# Remodelling a nanobody against ArsR1

A glutamate projects from a loop of ArsR1, the arsenic resistance transcriptional regulator of Pseudomonas putida, between a partly hydrophobic helical surface and strands bearing basic side chains. The starting nanobody was modelled across this site.

Target sequence: MAVRAFPGGHMREILTPPIVFKCLADDTRARMTLLIAREGELCVCELTHALELSQPKISRHLAQLREAGILMDRRKGQWVYYRLHPEVPQWVDAMLKGVVDANQEWLSPDALRLAEMGERPQSPVACA

Starting nanobody: QVQLQESGGGLVQAGGSLRLSCTTSGFPSSAYADSWFRQAPGEEREFVGAILWFGGRTDYADSVKGRFTISRDNAKNTFYLQMNSLKTEDTAVYYCAKSYSSRGLRDPEEYDYWGQGTQVTVSS

Modelled complex:
Amino acid sequence: MAVRAFPGGHMREILTPPIVFKCLADDTRARMTLLIAREGELCVCELTHALELSQPKISRHLAQLREAGILMDRRKGQWVYYRLHPEVPQWVDAMLKGVVDANQEWLSPDALRLAEMGERPQSPVACA
Amino acid sequence: QVQLQESGGGLVQAGGSLRLSCTTSGFPSSAYADSWFRQAPGEEREFVGAILWFGGRTDYADSVKGRFTISRDNAKNTFYLQMNSLKTEDTAVYYCAKSYSSRGLRDPEEYDYWGQGTQVTVSS
């Protein structure tokens, strides 16, 4: 039986319902988190394109979500991708994915802009 | 302790069917993709198919499309590979895998977690 441990994440706080709800009560952080949960992982430039917001604003919200332990970043080559933290409590994971399933229309504009981005020729510097 | 355990492998005649199971435990969150790979002796690990968490979307290698089906039972923390119309070239060790990454669904290097494998042998 081959097993790999989850990547070592250092969650600074225990995710209680008030902490999660407060963190996600912001429109940008909610859209960002739900879109990432839907798509698996996204880089900063994909988020700026999908949400039509500036990179500094996206980066600030990502930092808040990462510090709260909702998201985790990973590096692959020169790219940094953000994904739902693998160690979030099961109720958080289930809640976020349930919200994605129930609110597809609400996310549709963001998801469509992201899908349109993927139709252009791929380049290693596309997100740079 | 996260674990993936394949079961259901064995010997089967060409044209027959077999269902593999991958039982998982210790995963606090659901993966982006639940997938099957296979490896014949002397060959590289080859993508067979995947099922995504969102929308139930599936992707299959051309060599198995139409014959193999992936399904998932979240209540049992298990996903499956139903293999029909088996051919001798389907003989391989089959691995289940999970990825929390959406980059390179068919690339084994993008998968974070693997089972130990189960042998499937298709006799003529």

All structures and outcomes here are predictions from models, and none has been checked by experiment. Numbering runs sequentially along each chain and follows no antibody scheme. Each mutant was built on, and compared with, the best design so far, called the incumbent.

## Serine 102 to threonine

Threonine at this CDR3 position gave a predicted loss and was dropped. Ser102 had hydrogen-bonded to the backbone of target Glu39 and of Glu41, the loop glutamate. Threonine kept only the Glu39 bond and the binder shifted, suggesting little room for an extra methyl group.

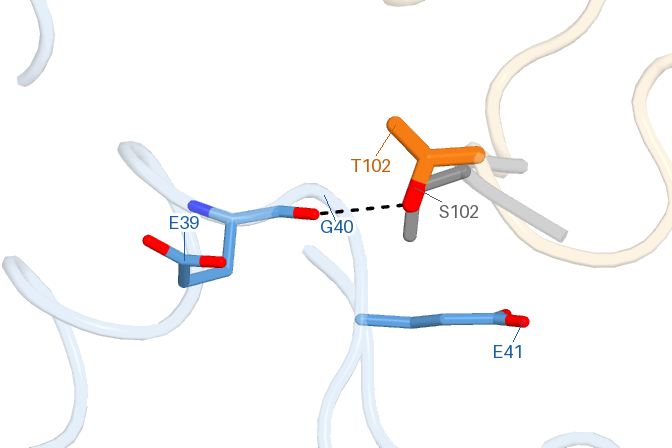
Serine 102 (gray) to threonine (orange), with target Glu39, Gly40 and Glu41 in blue. Only one of the repeated predictions is pictured each time, with dashes for its possible hydrogen bonds; the text follows the consensus of the predictions, so the two can differ.

## Proline 28 to threonine and serine 29 to arginine

These CDR1 substitutions were expected to hurt. Threonine gave up proline's packing against target Phe6 and Glu87, while arginine exchanged serine's hydrogen bond to the target's Pro86 backbone for one to Leu84. The binder moved and CDR3 lost some packing, though neither substitution could be blamed alone.

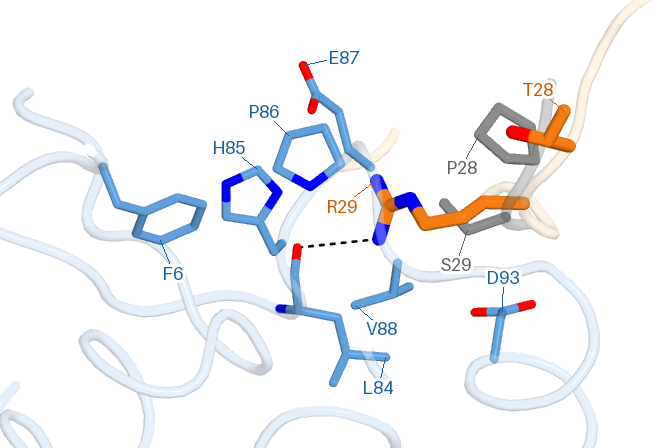
Proline 28 to threonine and serine 29 to arginine, near target Leu84, Pro86 and Asp93.

## Proline 28 to threonine and phenylalanine 54 to asparagine

This pair left the prediction essentially unchanged, and the incumbent stayed. Thr28 hydrogen-bonded to the target backbone at Pro86 and Val88. In CDR2, however, Phe54 had lain against target Arg38, Val100 and Gln104, whereas the smaller asparagine only grazed Arg38. The effects may have cancelled.

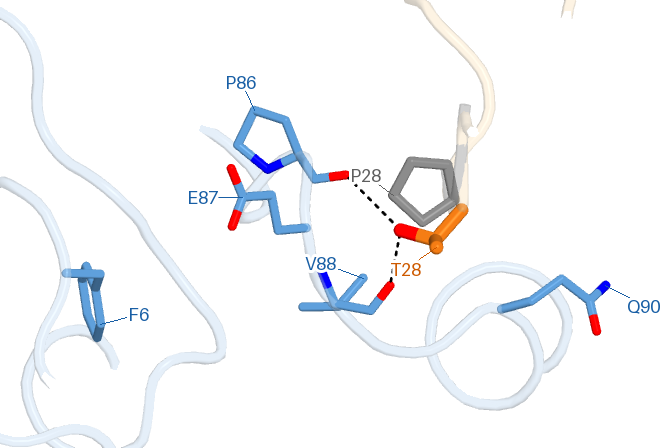
Proline 28 to threonine, beside target Pro86, Glu87 and Val88.

## Glycine 26 to tyrosine, tryptophan 53 to glutamate, serine 102 to tyrosine and tyrosine 113 to valine

A large predicted loss followed these substitutions, and the binder could not be placed reliably. All three CDRs had changed. Removing Trp53 from the target helices and crowding the Glu41 loop with tyrosine were both plausible causes.

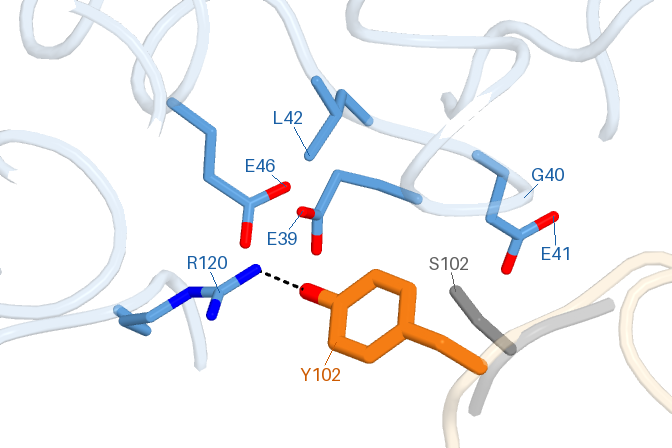
Serine 102 to tyrosine, with target Glu39, Gly40 and Glu41.

## Serine 30 to glutamine and serine 101 to arginine

Replacing both serines was expected to hurt badly, and no dependable binding mode emerged. In CDR1, Ser30 had hydrogen-bonded to target Asp93 and Lys97; in CDR3, Ser101 had bonded to target Glu41 and Arg74. Longer side chains may not have fitted, and arginine could have been repelled by Arg74.

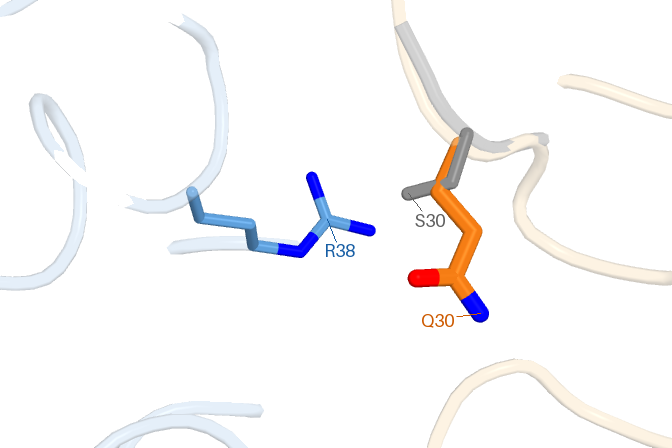
Serine 30 to glutamine near target Arg38, with the old binder laid onto the new pose.

## Tryptophan 53 to glutamate and serine 101 to histidine

The result of this pair was a predicted loss. Trp53 had rested against target Ala37, Arg38, Lys97 and Val100 and hydrogen-bonded to the Ala37 backbone. Glutamate reached only Lys97, albeit with a salt bridge. His101 touched target Glu41 without serine's hydrogen bonds, and the binder shifted. The new charge pair apparently could not repay these losses.

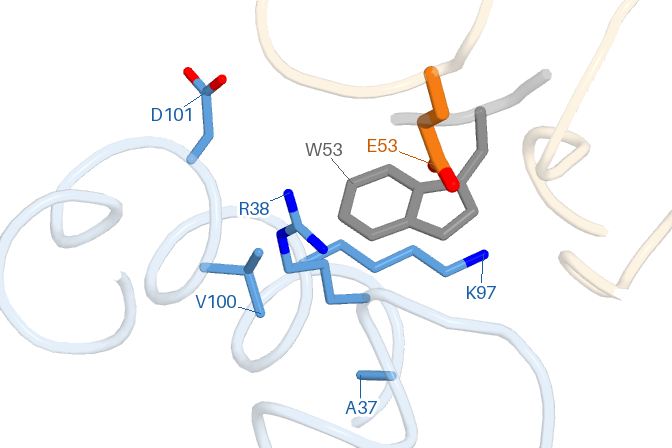
Tryptophan 53 to glutamate, among target Ala37, Arg38, Lys97 and Val100.

## Tryptophan 53 to aspartate and tyrosine 100 to aspartate

Two aspartates brought a large predicted loss, with no trustworthy placement. Tyr100, in CDR3, had contacted target Phe6 and Arg83. Short carboxylates are costly to bury and probably could not replace the surface of either aromatic side chain.

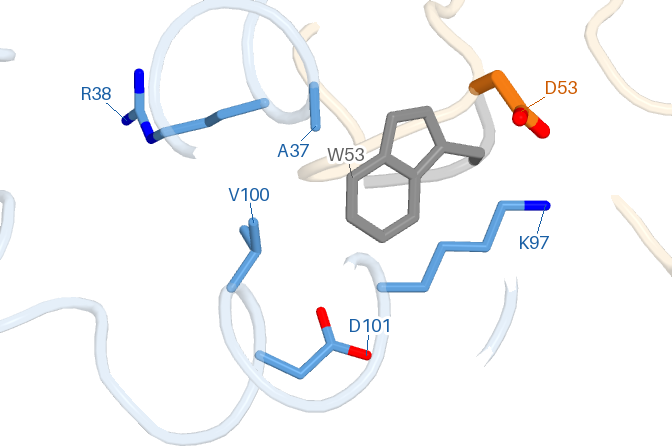
Tryptophan 53 to aspartate, with target Ala37, Lys97, Val100 and Asp101.

## Leucine 52 to glycine

Glycine here in CDR2 was expected to hurt. Neither residue made a lasting target contact, yet binder Tyr100 and Asp112 lost their hold on target Arg83. Leucine may have supported the binding loops from behind.

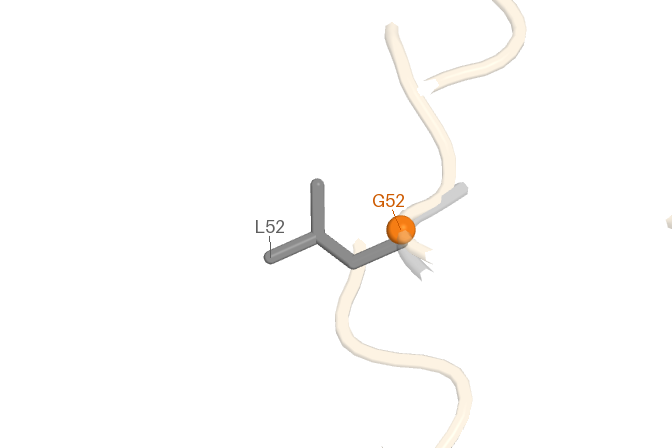
Leucine 52 to glycine, with no target residue close enough to draw.

## Tyrosine 113 to valine

Valine at the end of CDR3 was predicted to be neutral and was not kept. Tyrosine's packing against target Arg4 and Phe6 gave way to glancing contact with Met1 and Val3 as the binder shifted. That grip on the target's N-terminus seemed dispensable.

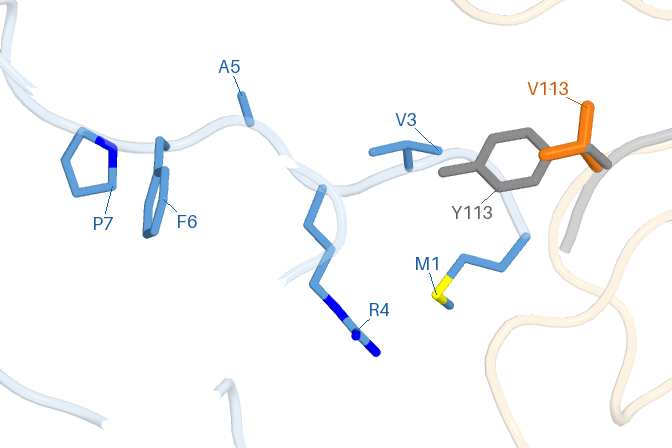
Tyrosine 113 to valine, beside target Met1, Val3, Arg4 and Phe6.

## Proline 28 to histidine

Histidine made no appreciable difference to the prediction, so the starting design remained the incumbent. It surrendered proline's packing and only brushed target Arg4, Pro86, Val88 and Gln90, forming no hydrogen bond of its own.

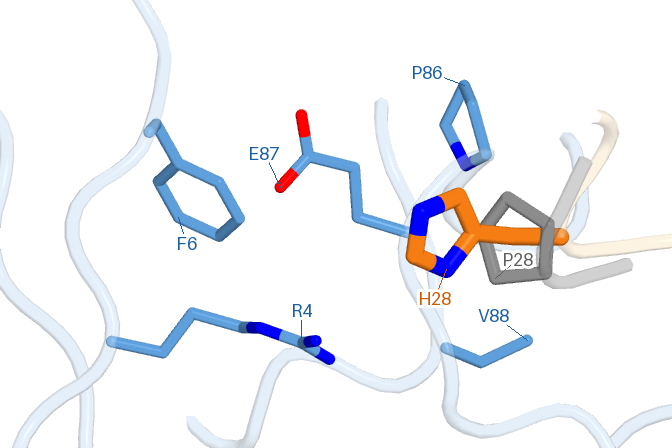
Proline 28 to histidine, near target Phe6, Pro86 and Val88.

## Proline 28 to threonine

On its own, threonine gave a predicted gain, and this mutant became the incumbent. Packing against target Phe6 and Glu87 was traded for a hydrogen bond to the Val88 backbone, which proline's side chain cannot make. The partner substitutions at binder positions 29 and 54 had probably masked this benefit earlier.

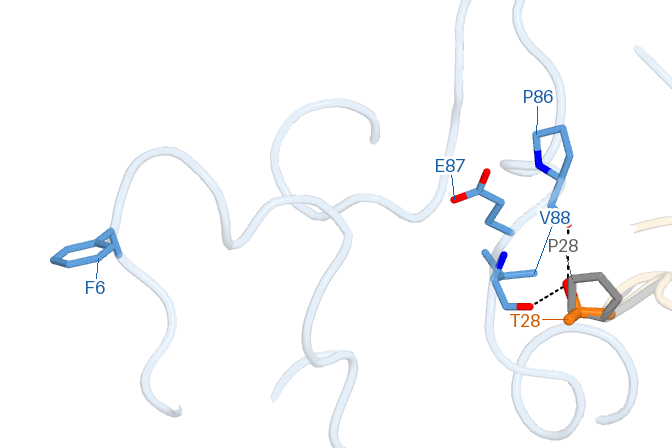
Proline 28 to threonine, with target Phe6, Glu87 and Val88.

## Phenylalanine 54 to tyrosine and serine 101 to asparagine

Together these substitutions were expected to help, and both were carried forward. Tyr54 preserved the ring's packing on the helices and added hydrogen bonds to target Arg38 and Gln104. Asn101 bonded to target Arg74 and Arg83, where serine had engaged Glu41 and Arg74; an amide oxygen suits arginine donors. Binder Arg103 lost its salt bridge to Glu41. Either substitution could have supplied the gain.

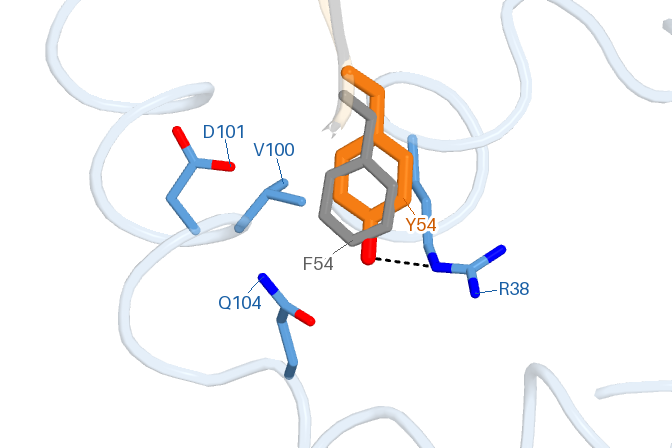
Phenylalanine 54 to tyrosine, with target Arg38, Val100 and Gln104.

## Glycine 104 to tryptophan

The prediction stayed level with tryptophan in this CDR3 position, and the incumbent stood. Glycine had scarcely reached target Lys76, whereas the indole lay against Lys76, Tyr81 and Gln122 and hydrogen-bonded to Glu41. The binder shifted, however, and its Thr28, Ser29 and Ser30 lost hydrogen bonds, perhaps offsetting the new surface.

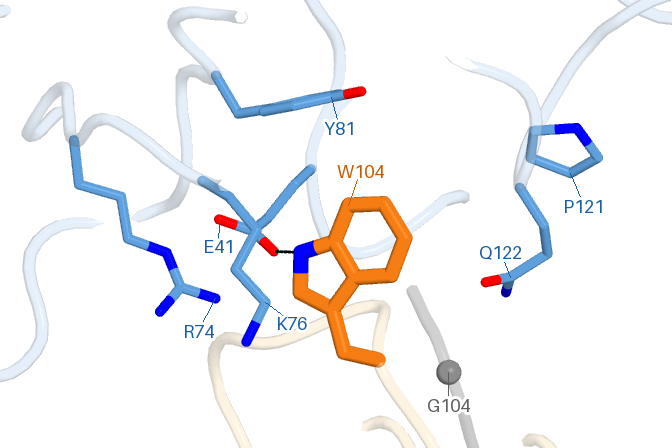
Glycine 104 to tryptophan, among target Glu41, Lys76, Tyr81 and Gln122.

## Arginine 57 to proline and tyrosine 100 to isoleucine

This pair produced a large predicted loss and left the binding mode uncertain. Tyr100 had by now been resting on target Pro86, while Arg57 had no stable target partner. Proline may have distorted the CDR2 backbone, but its effect was not isolated.

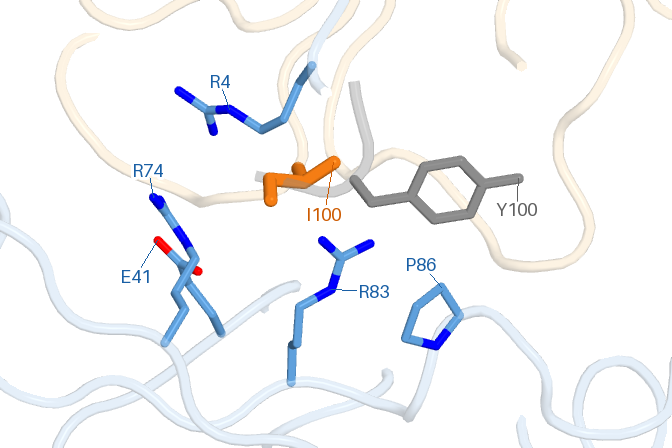
Tyrosine 100 to isoleucine, near target Arg83 and Pro86.

## Leucine 52 to aspartate, tyrosine 100 to tryptophan, asparagine 101 to serine and leucine 105 to isoleucine

These substitutions were expected to hurt severely, which the contacts did not explain. Trp100 kept target Pro86 and added Arg83, Ser101 retained asparagine's partners, and binder residues 52 and 105 still made no steady contact. A charge at the possibly structural position 52 was one suspect.

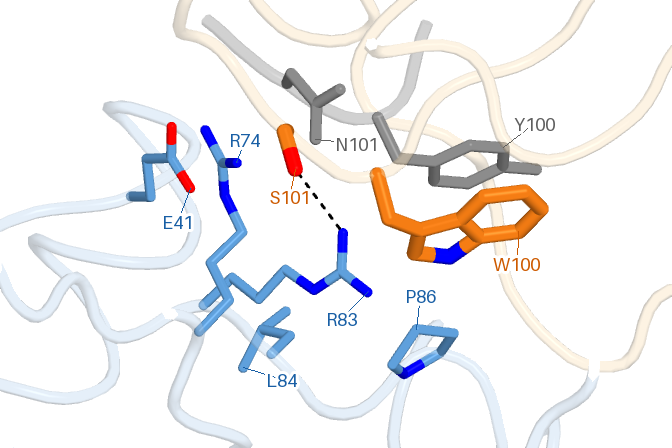
Tyrosine 100 to tryptophan and asparagine 101 to serine, with target Arg74, Arg83 and Pro86.

## Tryptophan 53 to methionine

Methionine alone caused a large predicted loss. It still touched target Lys97, but lost the packing with Ala37 and Val100 and the Ala37 backbone bond. Neighbouring Tyr54 also lost its bond to target Arg38. Hydrophobicity seemed insufficient without the indole's breadth and NH donor.

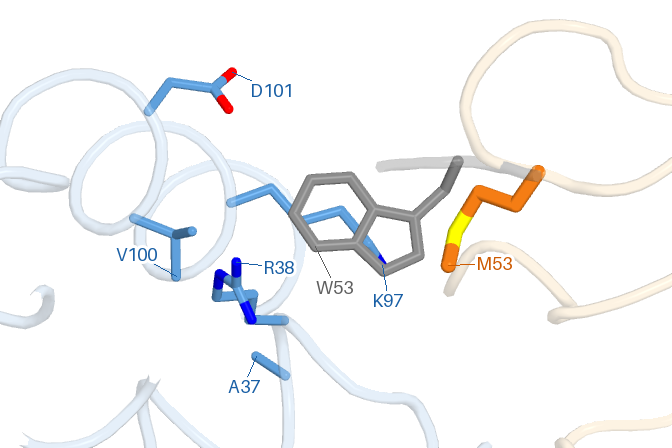
Tryptophan 53 to methionine, among target Ala37, Arg38, Lys97 and Val100.

## Serine 102 to methionine

A steep predicted loss came with methionine here, and no reliable complex was found. Serine had nestled against target Gly40 while bonding to the backbone on either side. As with threonine, the likeliest reading was a lack of space.

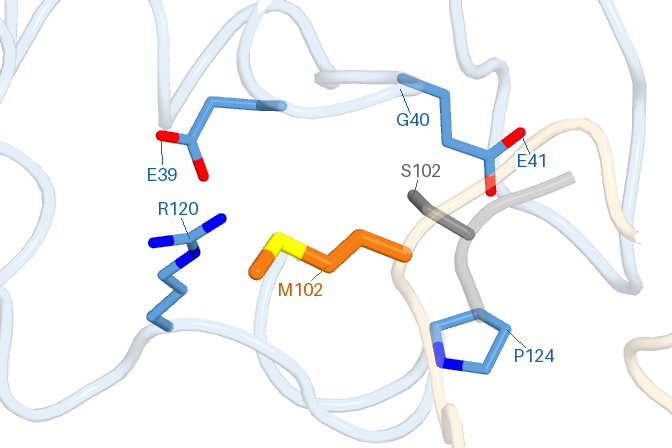
Serine 102 to methionine, beside target Glu39, Gly40 and Glu41.

## Alanine 31 to tryptophan, glycine 55 to arginine, tyrosine 100 to isoleucine and glycine 104 to tryptophan

This combination yielded a predicted gain and became the incumbent. Previously idle positions in CDR1 and CDR2 engaged: Trp31 bonded through its backbone to target Lys97, and Arg55 hydrogen-bonded to target Gln104. Ile100 maintained the contact with target Pro86, and Trp104 covered target Lys76, Tyr81 and Gln122.

As the binder shifted, its Tyr32 gained bonds to the target backbone at Arg38 and Glu39, while Thr28 lost its bond to target Val88. Trp104 had been neutral alone and Ile100 had appeared in a losing pair, so the credit belonged to the set.

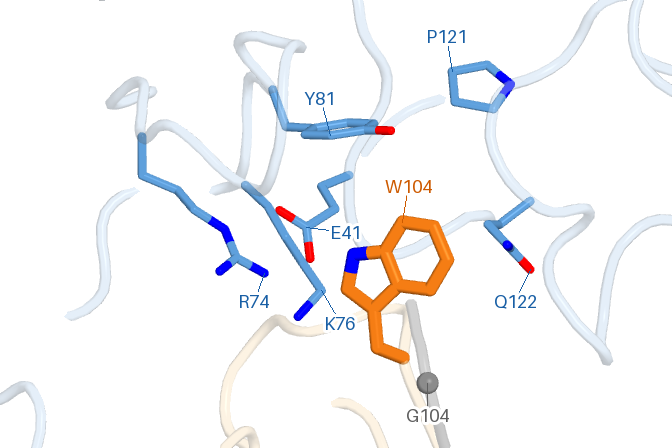
Glycine 104 to tryptophan, with target Lys76, Tyr81 and Gln122.

## Tyrosine 54 to phenylalanine, asparagine 101 to serine, tryptophan 104 to glycine and leucine 105 to valine

These substitutions were expected to hurt greatly and were discarded. Phe54 lacked the hydroxyl's bonds to target Arg38 and Gln104. Ser101 kept target Arg83 but lost asparagine's bond to the Leu84 backbone, and Gly104 vacated the surface the indole had covered. Position 105 remained without a steady contact. The separate costs could not be assigned.

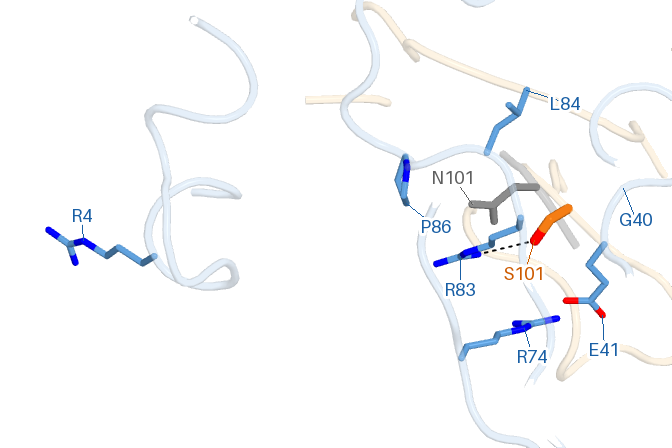
Asparagine 101 to serine, near target Gly40, Arg83 and Leu84.

## The final design and what ArsR1 wants

The best design carried proline 28 to threonine, alanine 31 to tryptophan, phenylalanine 54 to tyrosine, glycine 55 to arginine, tyrosine 100 to isoleucine, serine 101 to asparagine and glycine 104 to tryptophan. It showed a large predicted gain over the start, with a confidently modelled interface.

Final nanobody: QVQLQESGGGLVQAGGSLRLSCTTSGFTSSWYADSWFRQAPGEEREFVGAILWYRGRTDYADSVKGRFTISRDNAKNTFYLQMNSLKTEDTAVYYCAKSINSRWLRDPEEYDYWGQGTQVTVSS

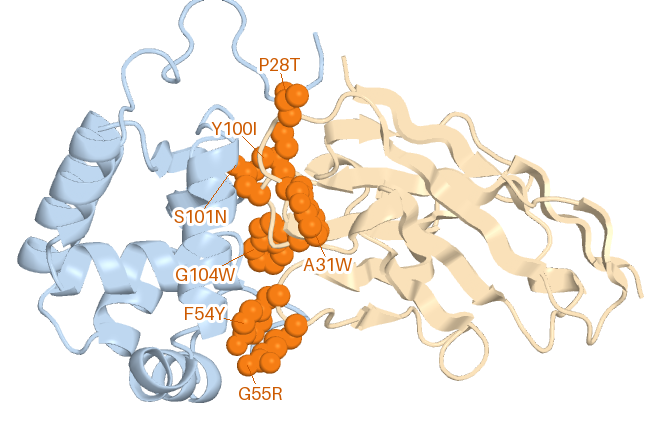
The final complex, with the target pale blue, the binder pale orange and side chains that differ from the start as orange spheres.

Against the target's helices, the predictions favored aromatics that also hydrogen-bond: tryptophan at binder position 53, most clearly, and probably tyrosine at 54. At the target's Glu41 loop they favored a small serine at binder position 102. Binder Tyr32 and Arg103, never varied, also held this stretch of backbone, with Arg103 pairing with target Glu46. The target's basic strands were met by binder Asn101, Trp104 and the acidic Asp107 and Glu110, although the first two were part of gains only in combination and the acids were not tested.

The predictions argued against replacing binder Trp53, enlarging Ser102 or removing Leu52, despite its lack of direct contact. Positions 28 and 113 were more forgiving. Overall, they favored preserving the close fit at positions 53 and 102 while adding hydrogen bonds and packing around it.